# Single substitutions in a minibinder against a spore coat protein U/FanG domain

A tyrosine, the very last residue of the target chain, marked one end of the binding site examined here. The target was a spore coat protein U/FanG domain-containing protein, and the binder was an 86-residue minibinder. All structures were models, and every rise or fall in binding was a computed prediction that no experiment checked.

Target sequence: MRFSASSYLLPLAALVLTPASGLAQVATTNFNVQITIQAACQINSAGNLDFGTNGVIGAPIDVTSQIVVQCTASTPFSLGLSAGAGSGATVANRLMTSAAGATISYSLYTTAAHSTVWGNTVGTDRQTGTGTGAPQNFTVFGRVPAQTTPAVGVYTDTVTATLNY

Starting binder sequence: QESKKTEKLRVQLFIQRPPGQSEEEFEELVERIIEYNGKNIEDEIAEFLKARGIDRKVKKVRQRVTSAKLEGDYAVVDIEYEIILE

In silico complex, binder last:
Amino acid sequence: MRFSASSYLLPLAALVLTPASGLAQVATTNFNVQITIQAACQINSAGNLDFGTNGVIGAPIDVTSQIVVQCTASTPFSLGLSAGAGSGATVANRLMTSAAGATISYSLYTTAAHSTVWGNTVGTDRQTGTGTGAPQNFTVFGRVPAQTTPAVGVYTDTVTATLNY
Amino acid sequence: QESKKTEKLRVQLFIQRPPGQSEEEFEELVERIIEYNGKNIEDEIAEFLKARGIDRKVKKVRQRVTSAKLEGDYAVVDIEYEIILE
């Protein structure tokens, strides 16, 4: 009887080096990503309106300034200008006032024609628009008409811009 | 569904500080302008509701200032008008 214990020793170095190529197991999942944009408007800027230094007001004095608004796309809005702080002022007859209480009449218009008063009455004399998402510019056309020139001094007024949306 | 009894009108005021006015005087001016806007909002509410196709009567209006920023030379005020419908 032949005992061949040495003949049954398999080399432990017979490693199967198979590359695990060509097969990929993929596990996937999802997560929610969200943003909500609500209708919004803002006044980015409103420039001062300065009629400068003048003497006798024998002819109209015209100057402009800019109001820049920005509203979300498709948001309707209206933009109004107050009558100002002058005593007894209206949008048809705005008043700049001196420290001594003297006044100068002026008007604010929607166009360079100086024919359409820019006021603050909804559906009547406000400017309207629809947001684009980008800045939108509105020019304020100011006029001091020819009038009796009051005492020397500085004449001021404060007009509030109102943006409704 | 937006058939509930409330709607919201949003207003932003931009107010430039008058030359030579103190900060305290300007704050008082801003407060007066906010109050004046609230007393004179009825026509704006009517137009707002009309534009939204709302044919319901206004029961009550509440004003709330949601932001007020004083930047030295100007103020920006955000106001919300809560419109309570019948």

In the starting model, the binder's first strand ran alongside the target's C-terminal strand. Binder residues R10, Q12 and F14 formed backbone hydrogen bonds with target Y165, L163 and A161, respectively, as neighboring strands do in a β-sheet. The binder's first helix reached target V122, R126, T160 and N164. Each variant carried one binder substitution and was compared with the incumbent, the best design up to that point.

## 1. Variant I15V

I15V left computed binding essentially unchanged. In the binder's first strand, I15 had rested against target T160, whereas valine, one carbon smaller, only grazed T158 and T160. Close packing at this position therefore seemed to contribute little, and the starting design remained the incumbent.

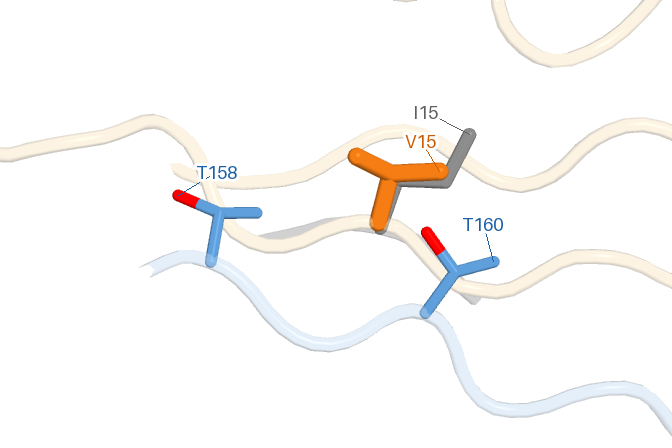
I15V beside target T158 and T160, with the old side chain in gray, the new one in orange and target residues in blue. Here and below, any dashes link polar atoms that lie close in one sampled model; the description keeps to bonds found in a majority of the models.

## 2. Variant E44D

With E44D, computed binding went up sharply. Both acids, projecting from the binder's first helix, lay against target V122, formed a salt bridge with R126 and hydrogen-bonded to N164, so the contacts alone did not explain the gain. Aspartate is one methylene shorter and may have held its carboxylate in place with less strain or less loss of flexibility. This variant became the incumbent.

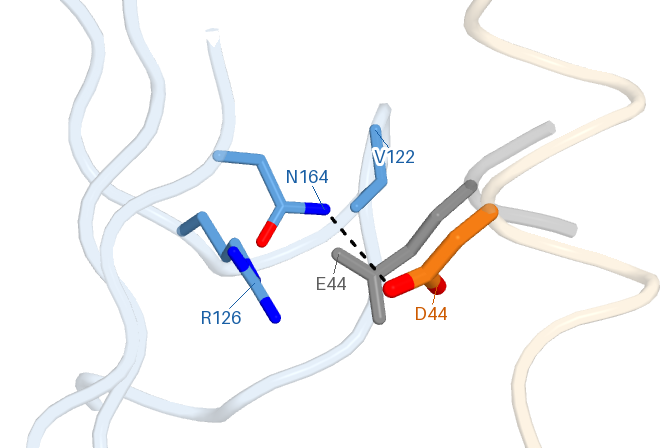
E44D with target V122, R126 and N164.

## 3. Variant V11I

The predicted effect of V11I was negative. Binder V11, in the first strand, had made only glancing contact with target T162 through Y165, while isoleucine pressed against N164. Since N164 was also the hydrogen-bond partner of binder D44, the extra bulk may have crowded a closely fitted region, although that bond was not lost. Valine was retained.

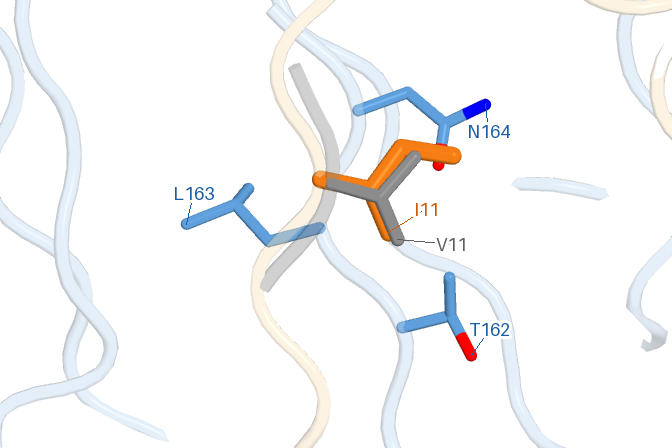
V11I next to target T162, L163 and N164.

## 4. Variant R10K

R10K made no appreciable difference to computed binding. Like arginine, lysine at this first-strand position lay against target Y165 and kept the backbone hydrogen bond to it. Both side chains have a long aliphatic stem that can rest on an aromatic ring, which probably made them interchangeable in this setting. The incumbent kept R10.

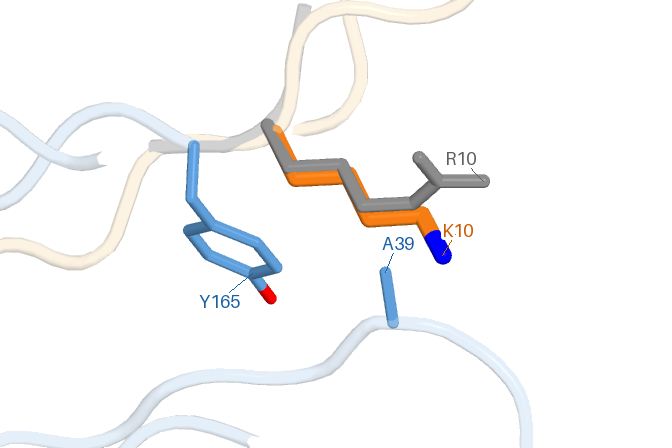
R10K near target A39 and Y165.

## 5. Variant P18N

For P18N, the predicted effect was neutral. In the incumbent, this proline in the loop after the binder's first strand only brushed target T158, whereas asparagine formed a hydrogen bond with it. A bond at the edge of an interface competes with water and may yield little net benefit. The substitution was not carried forward.

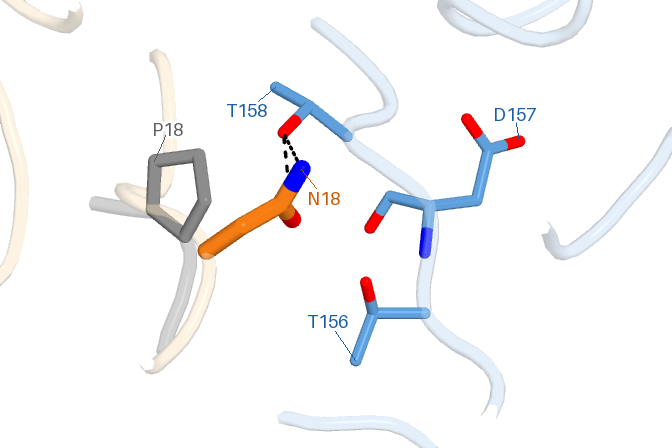
P18N alongside target T156, D157 and T158.

## 6. Variant V11A

Computed binding went down with V11A. Alanine kept faint contact with target L163, N164 and Y165 but no longer reached T162. Elsewhere, binder F48 settled against target V122, N164 and Y165, while binder D44 lost its salt bridge to R126 and its hydrogen bond to N164, and binder Q16 lost its bond to target N48.

The smaller side chain apparently let the interface rearrange at the expense of these polar contacts. With isoleucine also unfavorable, valine seemed to be the best-fitting spacer, and it stayed.

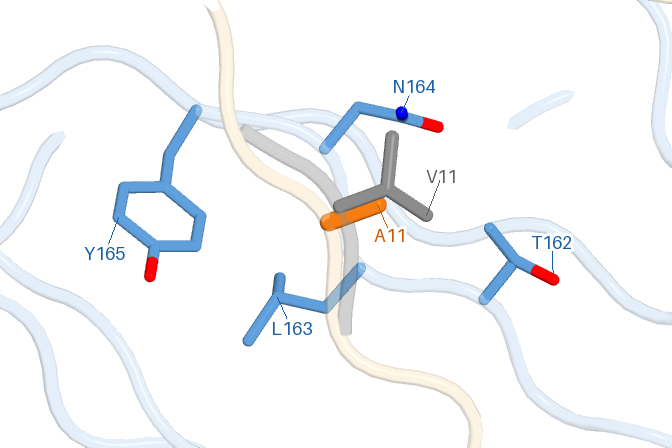
V11A opposite target T162, L163, N164 and Y165.

## 7. Variant K8G

K8G had a positive predicted effect. This position in the binder's first strand barely reached target Y165 either before or after the substitution, so direct contacts offered no explanation. Glycine removes a positive charge and frees the backbone, either of which might have helped the strand settle near the target's C-terminus. The new incumbent carried K8G/E44D.

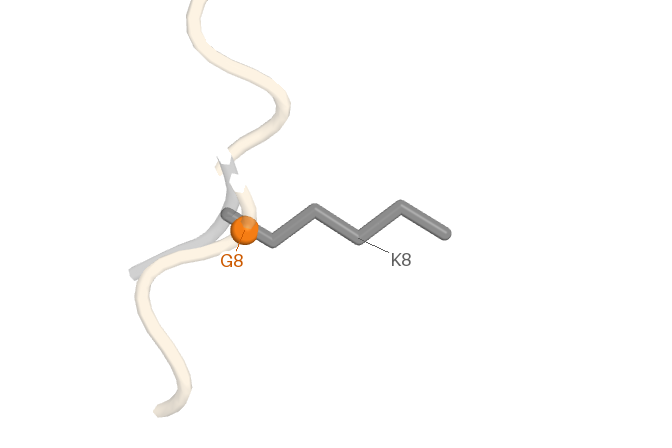
K8G, with no target residue close enough to be drawn.

## 8. Variant R10K with G8 present

When R10K was made in the K8G/E44D background, computed binding went down. In this incumbent, R10 also donated a hydrogen bond to the backbone of target A39. Lysine preserved the packing and backbone pairing with Y165 but lacked the A39 bond, plausibly because it is shorter and has fewer donor groups than arginine. This would explain the contrast with variant 4, where there had been no such bond to lose. R10 was kept.

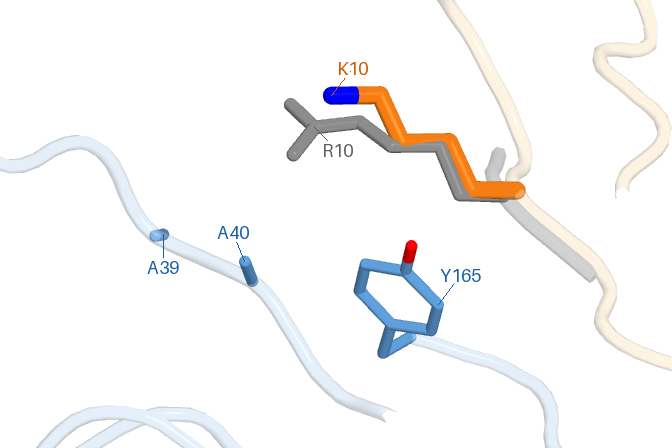
R10K with target A39, A40 and Y165.

## 9. Variant Q16P

Q16P sent computed binding up. Glutamine, late in the binder's first strand, had hydrogen-bonded to target N48 and to the backbone of A46. Proline gave up both bonds and instead sat against target V159. Nearby, binder P18 came to rest on target T158, and binder I15 lost its packing with T160.

A rigid, nonpolar ring against valine was apparently worth more than two bonds from a flexible side chain. Proline often disrupts strands, but this one lay beyond the residues that paired with the target backbone. The incumbent became K8G/Q16P/E44D.

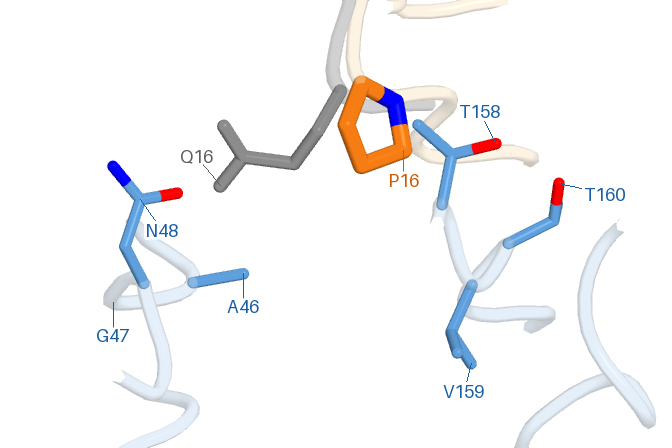
Q16P among target A46, G47, N48, T158, V159 and T160.

## 10. Variant P18K

Computed binding held about level with P18K. The binder's loop proline had been seated on target T158, while lysine only skimmed T156 and T158. The salt bridge between binder D44 and target R126 also disappeared from this model, and the contacts did not explain why these losses cost so little. As with asparagine, position 18 appeared tolerant, and proline remained.

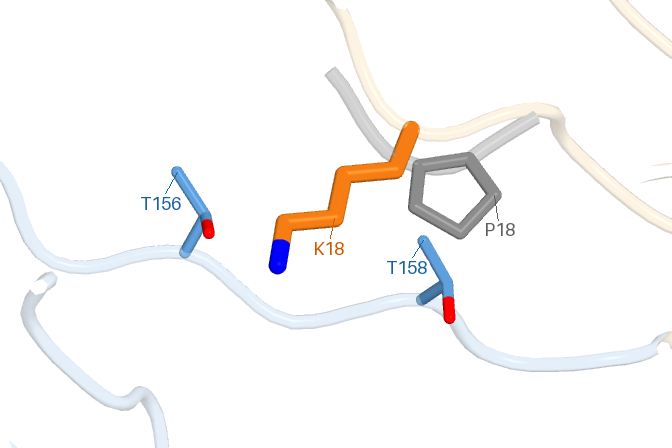
P18K near target T156 and T158.

## 11. Variant Q12L

The predicted effect of Q12L was negligible. Binder Q12, in the paired stretch of the first strand, had lain against target Q42 and hydrogen-bonded to the backbone of I43. Leucine packed with both residues and preserved the backbone bond to L163. Nonpolar contact from a similarly sized side chain may have offset the lost polar bond. The incumbent was unchanged.

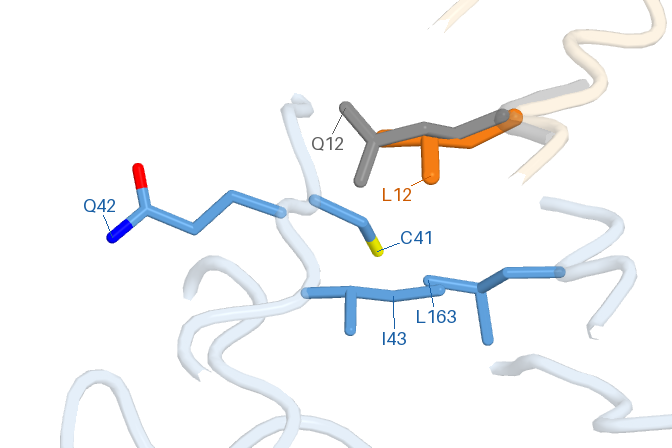
Q12L with target C41, Q42, I43 and L163.

## 12. Variant N37L

N37L moved computed binding neither up nor down to any clear degree. In the binder's first helix, N37 had just reached target T162, and leucine made no lasting contact with the target. Binder I15 regained its packing with target T160 without evident benefit. Position 37 seemed peripheral, and asparagine stayed.

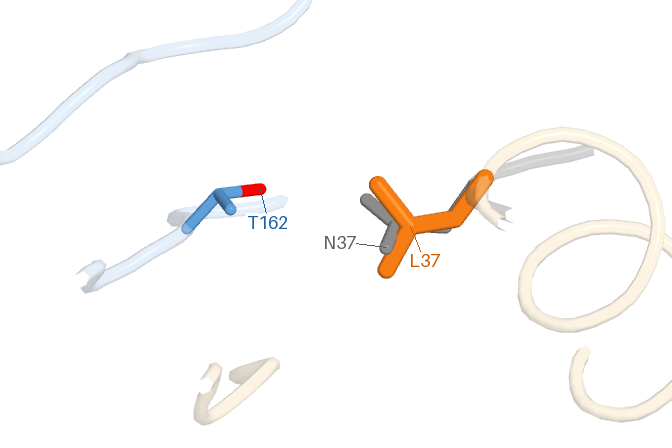
N37L near target T162.

## 13. Variant Q12W

Q12W had a strongly negative predicted effect. Like leucine, tryptophan contacted target Q42 and I43 and kept the backbone bond to L163, while giving up glutamine's bond to the I43 backbone. In addition, binder R10 lost its hydrogen bond to target A39.

Because leucine had been tolerated, size was a likelier cause than lost polarity. The bulky indole may have displaced R10, which lay two positions away on the same face of the strand. Q12 was retained.

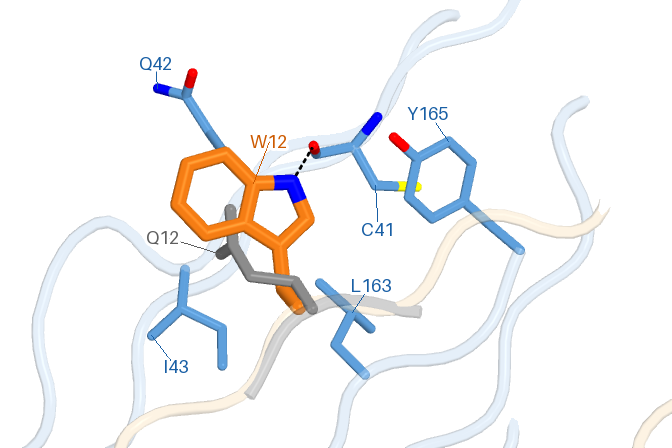
Q12W amid target C41, Q42, I43, L163 and Y165.

## 14. Variant P16S

With P16S, computed binding went down. Serine gave up proline's contact with target V159 and came only fleetingly near N48 and T158. Binder P18 lifted off target T158, while binder I15 returned to T160, reversing the shifts seen with Q16P. Both polar residues at position 16 thus fared worse than proline, suggesting that its nonpolar surface, its rigidity or both mattered. The incumbent kept P16.

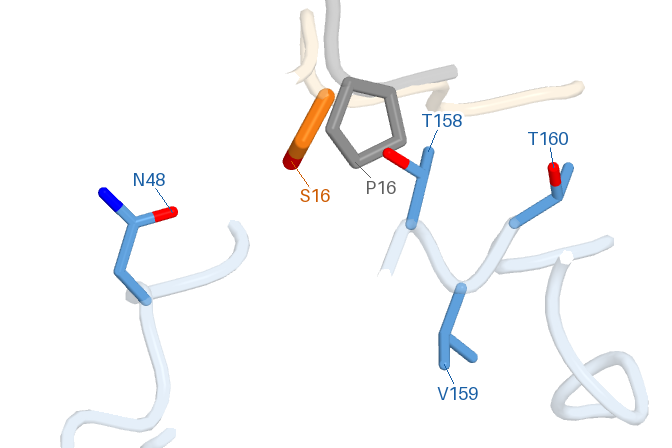
P16S beside target N48, T158, V159 and T160.

## 15. Variant D44N

D44N brought computed binding down steeply. Asparagine resembles aspartate in shape but is uncharged. It lost the salt bridge to target R126, the hydrogen bond to N164 and the packing with V122, and merely grazed T121. Renewed contact between binder I15 and target T160 did not compensate. Since both acids had made all three interactions, the negative charge probably anchored this part of the helix. D44 was retained.

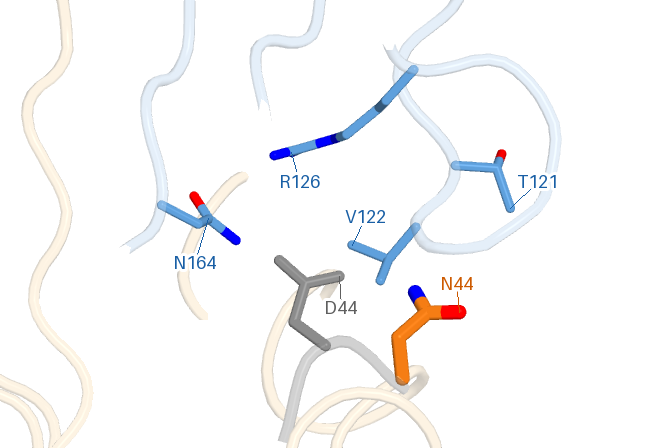
D44N with target T121, V122, R126 and N164.

## The resulting design and what the site favored

The best design overall was K8G/Q16P/E44D. Its computed binding was far above that of the starting design, and its interface was predicted with confidence.

Final binder sequence: QESKKTEGLRVQLFIPRPPGQSEEEFEELVERIIEYNGKNIEDDIAEFLKARGIDRKVKKVRQRVTSAKLEGDYAVVDIEYEIILE

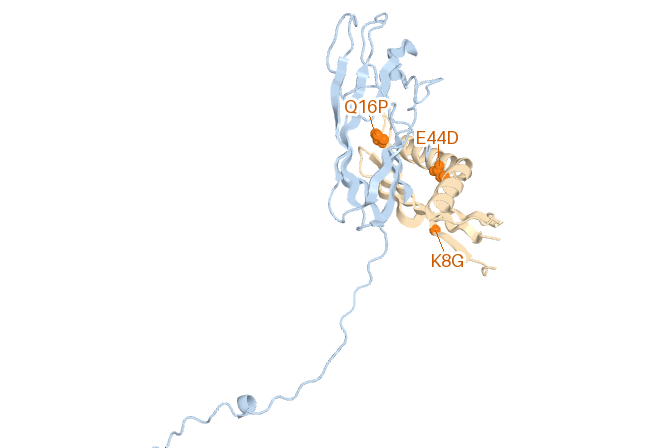
The whole final complex, with the target in pale blue, the binder in pale orange and side chains that differ from the start as orange spheres.

The predictions favored a binder that paired a strand with the target's C-terminal strand, through backbone bonds from positions 10, 12 and 14 to target Y165, L163 and A161. Nonpolar side chains flanked this pairing, with binder L13 against target T160 and T162 and binder F14 against I43 and A46, although neither position was varied.

The strongest predicted preference was for a short acid at binder position 44, facing target R126 and N164. Along the strand, the models favored glycine over lysine at 8, arginine at 10 where it could reach the A39 backbone, valine at 11, a medium-sized glutamine or leucine at 12, and proline at 16 against target V159. Positions 15, 18 and 37 tolerated the substitutions tried. The changes to avoid, according to the predictions, were removing the charge at 44, placing a bulky aromatic at 12, enlarging or shrinking the side chain at 11, and putting a flexible polar residue at 16.